A phenylalanine ring stands out from one helix of a bacterial acyl carrier protein, with a serine and several isoleucines beside it and acidic residues around the edge. This patch is the site for the nanobody followed here.

Target sequence: MKEIILSILLSIRPEAEFKQSVNFLEDGYLDSFDIIILVSELEKEFNILIPGEQVSPENFMNISTIVSLLDSLINK

Starting nanobody: QVQLVESGGGLVQAGDSLRLSCAASGRTDGIYPAAWFRQAPGKEREFVAAIRWSGGETYYADSVRGRFTISKDNAKNTVNLRMNSLKSEDTAIYYCAAIANTDGSSDSGENFQYYWGQGTQVTVSS

Predicted structure:
């Protein structure tokens, strides 16, 4: 899962050091438009729907928070 | 206080086209209409299309790619969604979303908030 998420992040921002970051937004690696793209790519990759109210800085600030969000949506 | 006003929804038949429009009014500093989402009855709200305000880059959900077109008018601070080849599966309330940075700047940094409109109903009969 983490490897797939990292691959998607690098497709959006190939120059960013996502693995070392605890907060992508604070580090300036993603902006709010990039989050929209990330959501769409995650939905496609994992065949899920991410509710709009879950699209927040808290859920998308690092790889670990993204994993937690995806696990909750896949495993219900 | 910012108001997002969607317009252009209605009842149409499958194969028809519609054009949705979203305008931001009131204090608009740092607030950019940027995206459309939709919510079908009994389902969660889902992404439809987005446009990057600077430079005009577009992005679409796979379910609408090739049928819907998002565009913007910087002078009017509006975003539009042209929907072609409508299907019954497109029936939903369509919400305009605007992005606001919590510090009032256009900085793409650590804080953002989405504003949502009241929505406009699109109903596609088969």
């Amino acid at each position: 899962m983490k490897e797939i998420i990292l691959s998607i992040l690098l497709s959006i921002r190939p120059e960013a050091e996502f693995k070392q970051s605890v907060n992508f937004l604070e580090d300036g690696y993603l902006d709010s438009f990039d989050i929209i793209i990330l959501v769409s790519e995650l939905e496609k990759e994992f065949n899920i729907l991410i509710p709009g109210e879950q699209v927040s800085p808290e859920n998308f600030m690092n790889i670990s928070t993204i994993v937690s969000l995806l696990d909750s949506l896949i495993n219900k | 206080q910012v108001q997002l006003v969607e317009s252009g929804g209605g009842l149409v038949q499958a194969g028809d086209s519609l054009r949705l429009s979203c305008a931001a009014s009131g204090r608009t500093d740092g607030i950019y209409p940027a995206a459309w989402f939709r919510q079908a009855p009994g389902k969660e709200r889902e992404f439809v299309a987005a446009i990057r305000w600077s430079g005009g880059e577009t992005y679409y959900a796979d379910s609408v790619r090739g049928r819907f077109t998002i565009s913007k008018d910087n002078a009017k601070n509006t975003v539009n969604l042209r929907m072609n080849s409508l299907k019954s599966e497109d029936t939903a309330i369509y919400y305009c979303a605007a992005i606001a940075n919590t510090d009032g700047s256009s900085d793409s940094g650590e804080n953002f908030q989405y504003y949502w409109g009241q929505g406009t109903q699109v109903t596609v009969s088969s």

The structures and binding effects described below all come from computation, and none has been measured. Residues are numbered sequentially along each chain, without an antibody numbering scheme.

At the start, the binder's CDR2 loop surrounds that ring, target Phe33, while CDR3 reaches across target Ile35 and Ile36 toward Val55 and Pro57. Each round mutates the parent sequence, meaning the best design so far, and is judged against it.

Round 1 makes Y114L in CDR3. Binder Tyr114 hydrogen-bonds to the backbone of target Ser32 and rests against Ile36 and Val55. Predicted affinity rises, and the mutation is kept. Leu114 retains only the Val55 contact from that set. A compact aliphatic side chain may fit here well enough to outweigh a hydrogen bond, which is often worth little when water can take its place.

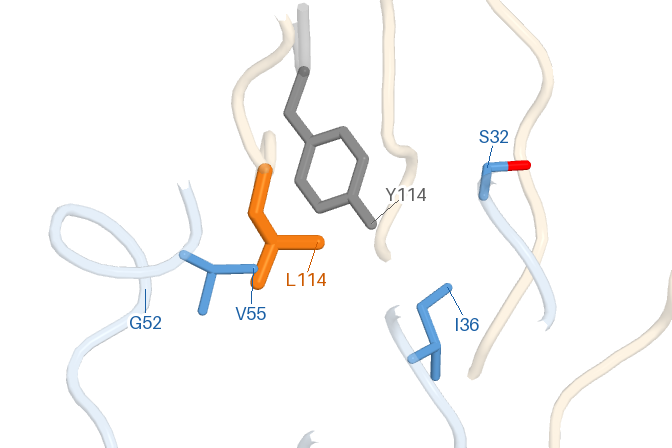
Y114L near target Ser32, Ile36, Gly52 and Val55, with the old side chain gray, the new one orange and target residues blue. Here and below, any dashes link polar atoms that lie close in one sampled model; the description keeps to bonds found in a majority of the models.

Round 2 reverses a charge with E110K, at a CDR3 glutamate that only grazes target Pro57. Predicted affinity holds steady, so the parent sequence stays. The lysine grazes the same proline, suggesting that neither charge has a close partner.

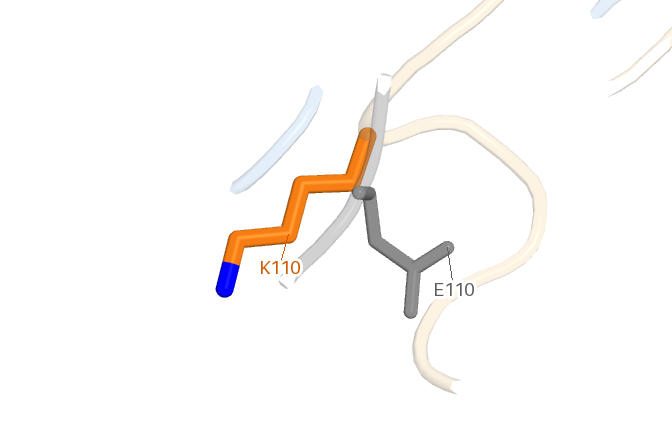
E110K, with no target residue near enough to draw.

Round 3 tries A34V in CDR1, where the alanine makes a glancing contact with target Ile36. There is no real change in predicted affinity, and the mutation is dropped. Valine finds no lasting contact, so its extra bulk probably lies away from the interface.

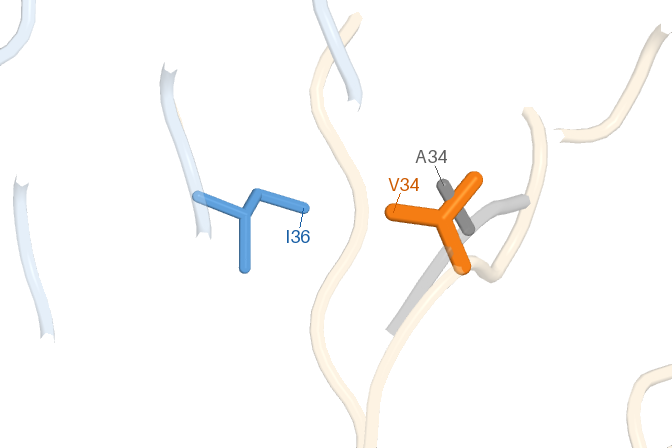
A34V beside target Ile36.

Round 4 combines E57L and I99E. Binder Glu57, in CDR2, leans on target Phe33, while Ile99, in CDR3, sits against target Ser32, Ile35 and Ile36. Predicted affinity falls, and both mutations are discarded. The variant cannot be placed reliably on the target, so its contacts are unknown. Burying a carboxylate among isoleucines is a plausible cost, although the two mutations are not tested separately.

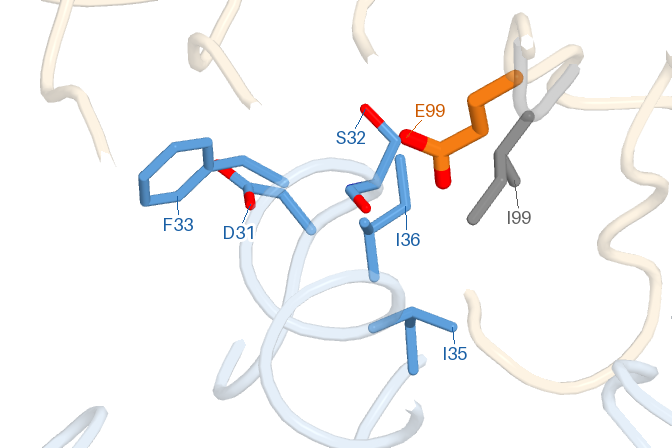
I99E overlaid on the parent's pose, with target Asp31, Ser32, Phe33, Ile35 and Ile36.

Round 5 brings R52D, E57S and L114S. Binder Arg52, in CDR2, forms salt bridges with target Asp31 and Asp34 and touches Phe33, while lying near the like charge of target Arg13. Binder Glu57 and Leu114 touch target Phe33 and Val55, respectively. The set lowers predicted affinity and is rejected. No dependable complex emerges. Aspartate at binder position 52 might repel the target's aspartates, and the serines might also give up useful packing.

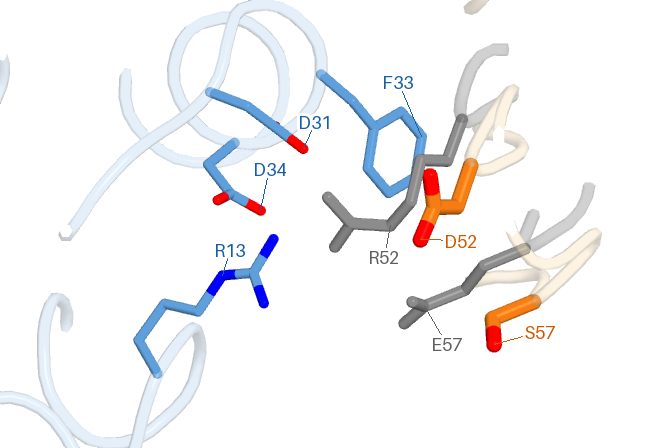
R52D and E57S with target Arg13, Asp31, Phe33 and Asp34.

Round 6 makes I99K alone, replacing the binder isoleucine that meets target Ser32, Ile35 and Ile36. Predicted affinity falls, and Ile99 stays. There is no trustworthy structure to inspect, but this time the effect belongs to one position. Together with round 4, it suggests that this greasy spot disfavors charge of either sign, since a charged group must shed water to enter it.

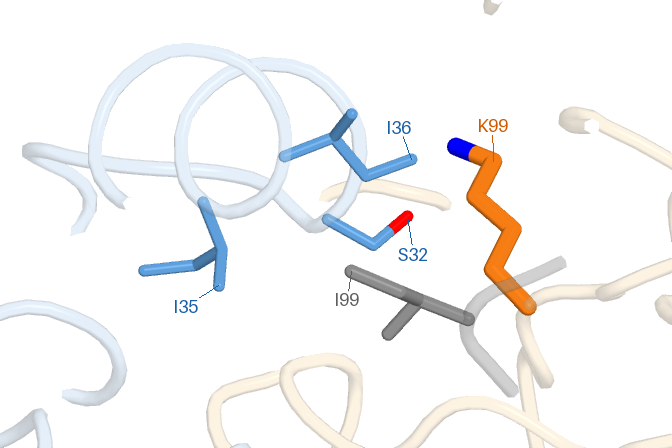
I99K beside target Ser32, Ile35 and Ile36.

Round 7 shortens two CDR3 asparagines with N101S and N111S. The first has no stable target contact, and the second skims target Pro57. Predicted affinity is essentially unchanged, and neither mutation is retained. The serines behave as the asparagines do, as might be expected of peripheral positions. Binder Phe47, in the framework, gains a contact with target Ile37 to no evident benefit.

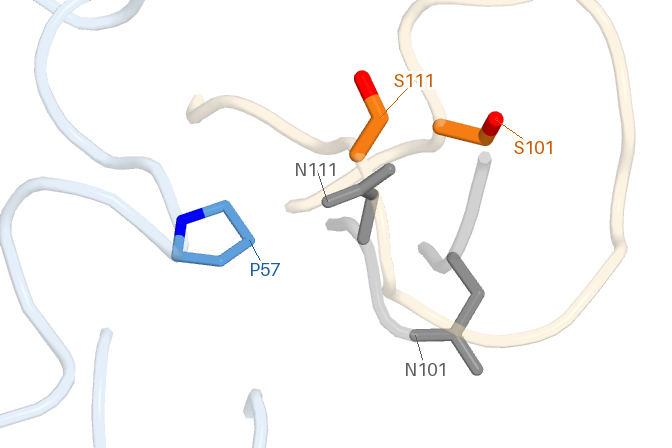
N111S and N101S, shown with target Pro57.

Round 8 removes a CDR2 side chain with Y59G. The tyrosine lies against target Phe33 and Ile37 and hydrogen-bonds to Glu41. Predicted affinity stays about level, and the parent sequence keeps its tyrosine. Glycine manages only a faint touch on target Phe33, so the contacts do not explain the tolerance. A residue can look well connected and still be dispensable.

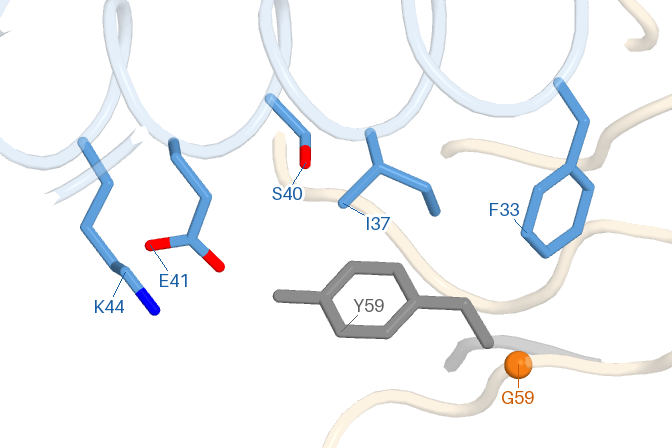
Y59G with target Phe33, Ile37, Ser40, Glu41 and Lys44.

Round 9 pairs A35R in CDR1 with F112L in CDR3. Binder Ala35 abuts target Ile36, and binder Phe112 nestles among target Leu25, Ile35, Val55, Ser56 and Pro57. Predicted affinity falls sharply, and the pair is discarded. The binding geometry becomes uncertain. Arginine may be too large and polar for the alanine's space, leucine may underfill the ring's pocket, or both.

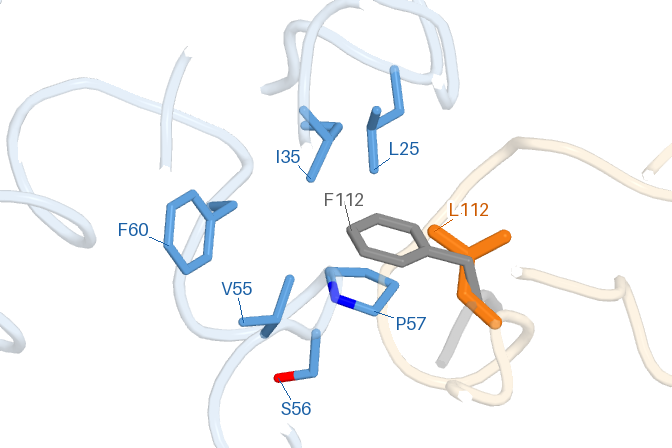
F112L overlaid on the parent's pose, with target Leu25, Ile35, Val55, Ser56, Pro57 and Phe60.

Round 10 introduces A50P and L114Q. Binder Ala50, in CDR2, touches target Phe33, and binder Leu114 touches target Val55. With predicted affinity about the same, the parent sequence stands. The proline reaches target Phe33 and Ile36, the glutamine has no steady partner, and the binder shifts. Its framework Phe37 and Glu44 meet target Gly52 and Pro51, respectively, with Glu44 also nearing the like charge of target Glu53. Meanwhile binder Ala35 and Ile99 lose target Ile36, and binder Phe112 loses target Ser56. The gains and losses may simply cancel.

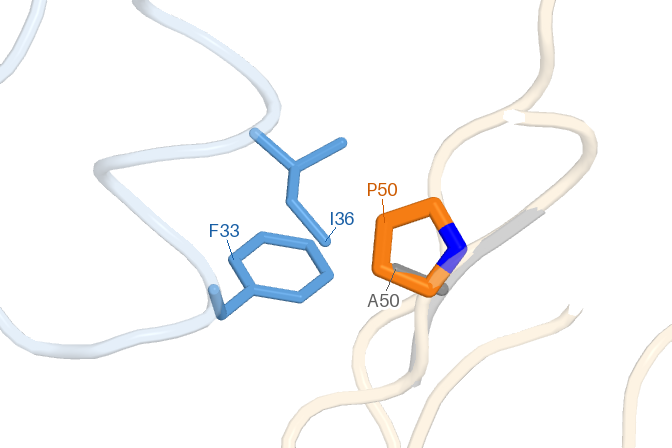
A50P with target Phe33 and Ile36, the old binder overlaid on the new pose.

Round 11 tests R52F with I99N. Binder Arg52 pairs with target Asp31 and Asp34 and touches Phe33, while binder Ile99 covers target Ser32, Ile35 and Ile36. The result is a large fall in predicted affinity, and neither mutation survives. Without a credible model of the complex, the cause is open. A polar amide at position 99 would fit the earlier pattern there, though a rigid ring at 52 could contribute.

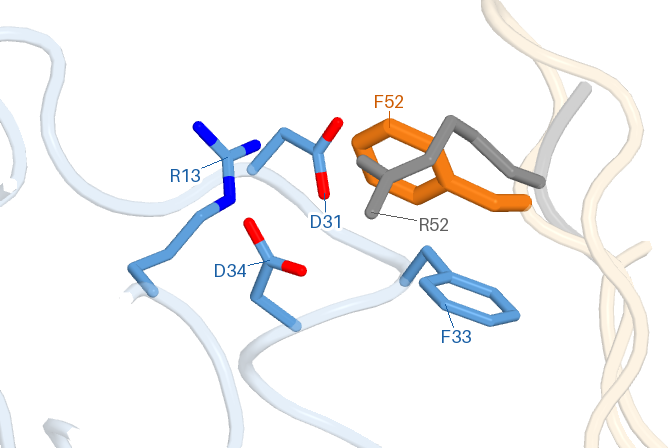
R52F overlaid on the parent's pose, with target Arg13, Asp31, Phe33 and Asp34.

Round 12 makes R52K, at the same arginine that bridges target Asp31 and Asp34. Predicted affinity hardly moves, so arginine remains. Lysine keeps the link to target Asp31, the Phe33 contact and the proximity to Arg13, but loses Asp34, which suggests that this salt bridge adds little. Elsewhere, binder Phe47 picks up target Ile37 and binder Glu57 leaves target Phe33.

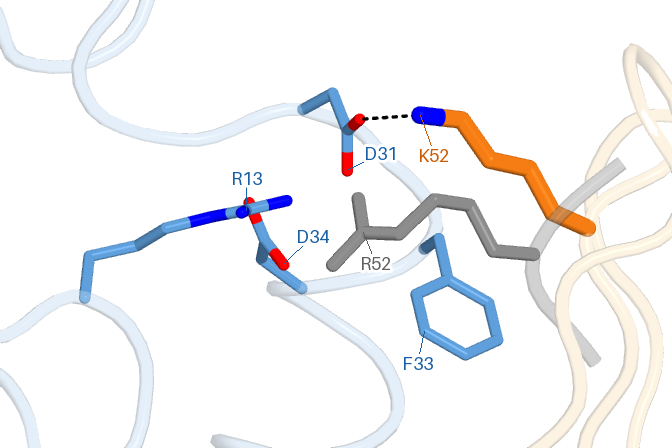
R52K beside target Arg13, Asp31, Phe33 and Asp34.

Round 13 joins E57D to G109L. Binder Glu57 rests on target Phe33, whereas Gly109, in CDR3, has no regular contact. Predicted affinity rises, and both enter the parent sequence. The shorter Asp57 only brushes the target's ring, while Leu109 now lies against target Ser32. That added packing is a likely explanation, but neither mutation is tested alone.

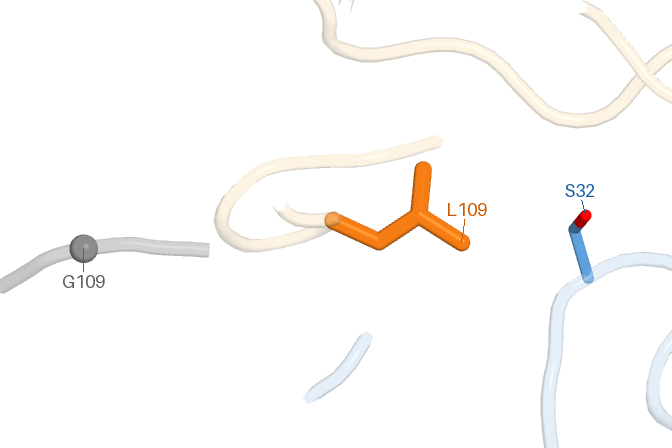
G109L with target Ser32, the old binder overlaid on the new pose.

Round 14 makes P33V in CDR1, where the proline has no consistent contact with the target. Predicted affinity rises sharply, and the valine is carried forward. Binder Val33 fits against target Ser32, Phe33 and Ile36, probably filling a gap over the hydrophobic center of the site. The surroundings adjust too. Binder Phe47 trades target Ser40 for Ile36 and Ile37, binder Glu44 meets target Lys44, and binder Arg52 parts from target Asp34 and Arg13.

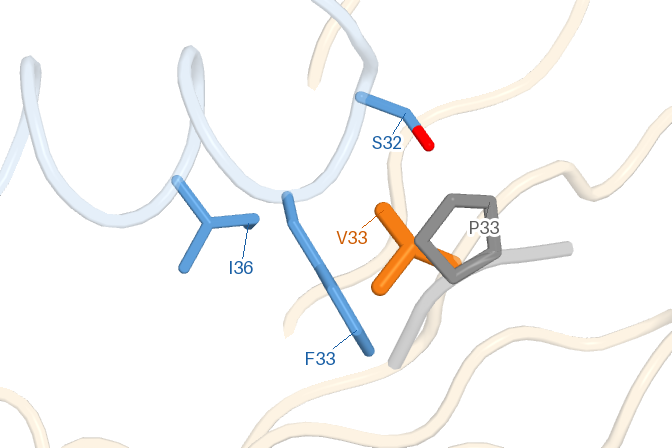
P33V beside target Ser32, Phe33 and Ile36.

Round 15 combines S54R, I99L and E110K. Binder Ser54, in CDR2, has no settled contact, Ile99 now touches target Ile35 and Ile36, and Glu110 grazes target Pro57. The trio raises predicted affinity and is adopted. Leu99 contacts target Ser32 and Ile35, while Arg54 and Lys110 remain as peripheral as their predecessors. Binder Arg52 gains a hydrogen bond to target Ser32, binder Ala35 loses target Ile36, and binder Leu114 loses a backbone hydrogen bond to target Val55. Leucine's shape may help, as may extra positive charge facing an acidic protein, although E110K alone makes no difference in round 2.

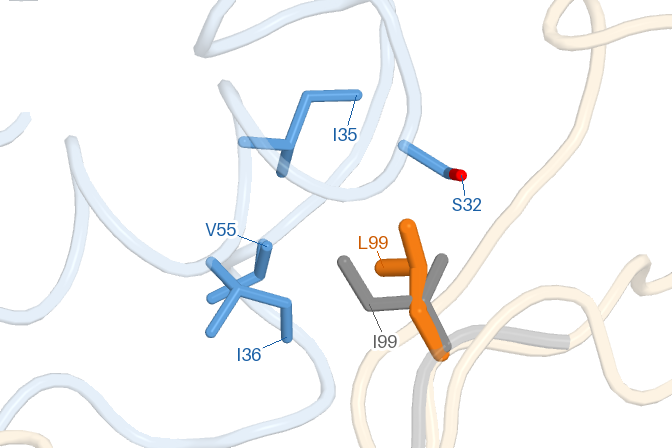
I99L with target Ser32, Ile35, Ile36 and Val55.

Round 16 tries D29G in CDR1 and S106P in CDR3, at residues with no persistent hold on the target. Predicted affinity is about the same, and the mutations are left behind. Neither replacement engages the target, and any change in loop flexibility seems to have little net effect.

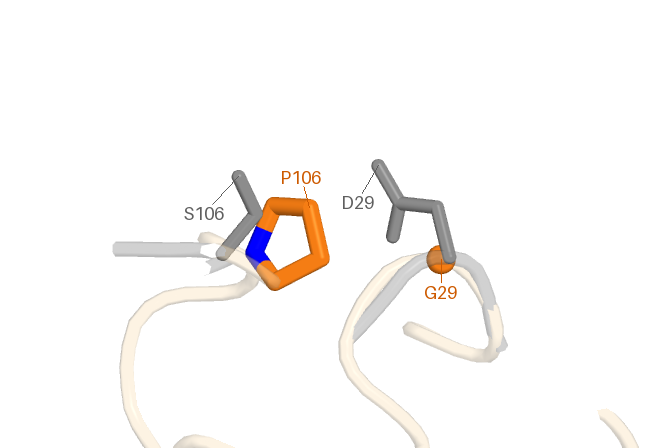
D29G and S106P, with no target residue near enough to draw.

Round 17 pairs Y32L with R52M. Binder Tyr32, in CDR1, skims target Ser32. Binder Arg52 has a salt bridge to target Asp31, a hydrogen bond to Ser32 and a contact with Phe33. Predicted affinity rises, and both mutations are kept. Leu32 settles against target Ser32, while Met52 only brushes Ser32 and Phe33. Binder Phe47 gains target Phe33 and binder Leu114 gains target Val39, whereas binder Val33 and Asp57 lose target Phe33 and binder Tyr59 loses target Ile37. Nonpolar repacking may compensate for the arginine's polar bonds, though the credit cannot be divided between the mutations.

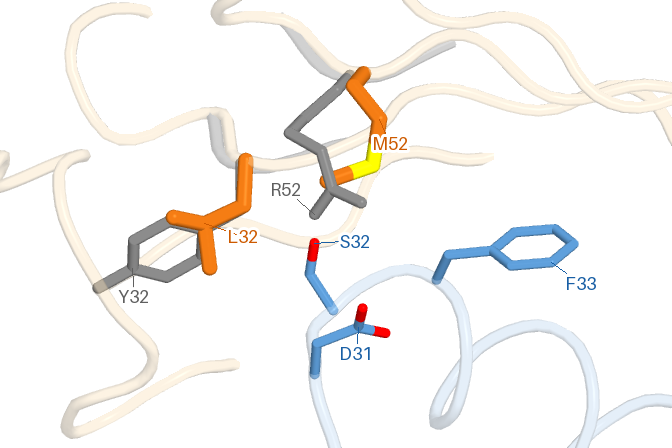
R52M and Y32L with target Asp31, Ser32 and Phe33.

The design from round 17 is the best overall, with predicted affinity far above the start and a confidently modelled interface. It carries Y32L, P33V, R52M, S54R, E57D, I99L, G109L, E110K and Y114L.

Final nanobody: QVQLVESGGGLVQAGDSLRLSCAASGRTDGILVAAWFRQAPGKEREFVAAIMWRGGDTYYADSVRGRFTISKDNAKNTVNLRMNSLKSEDTAIYYCAALANTDGSSDSLKNFQLYWGQGTQVTVSS

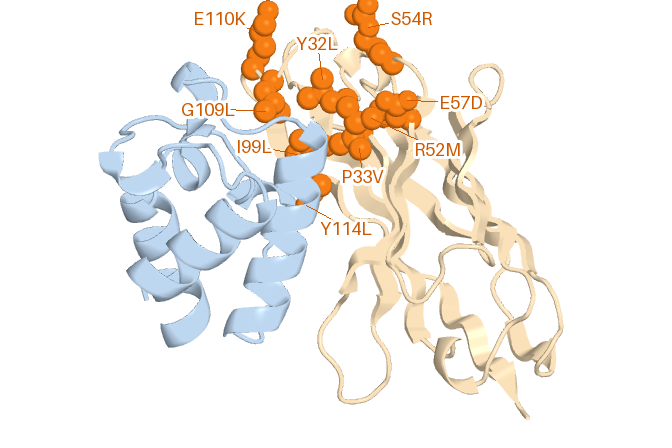
The whole final complex, with the target pale blue, the binder pale orange and side chains that differ from the start as orange spheres.

The predictions favor a binder that covers the target's helix from Ser32 to Ile37 with medium-sized nonpolar side chains. The clearest case is valine at binder position 33, which gives a large predicted gain by itself. Leucines at binder positions 32, 99 and 109 gather around target Ser32, though each arrives alongside other mutations. Binder Ala35 and Ala50 supply small side chains close to the helix, and framework Phe37 and Phe47 add aromatic cover.

Next to that patch, the final model places the ring of binder Phe112 among target Leu25, Ile35 and Val55 to Pro57. Binder position 114, where leucine is preferred to tyrosine, touches target Val39, Gly52 and Val55 and forms backbone hydrogen bonds with the latter two. The framework adds polar links that no round tests, including a salt bridge from binder Arg45 to target Glu43 and a hydrogen bond from binder Trp116 to the backbone of target Ile50.

The predictions argue against charged or polar residues at binder position 99. With less certainty, because the mutations come in groups, they also discourage a bulky charge at 35, loss of the ring at 112, and aspartate or phenylalanine at 52. The starting polar bonds of binder Arg52, Tyr59 and Tyr114 appear expendable, and mutations confined to the periphery do little. Above all, predicted affinity for this target favors close hydrophobic packing.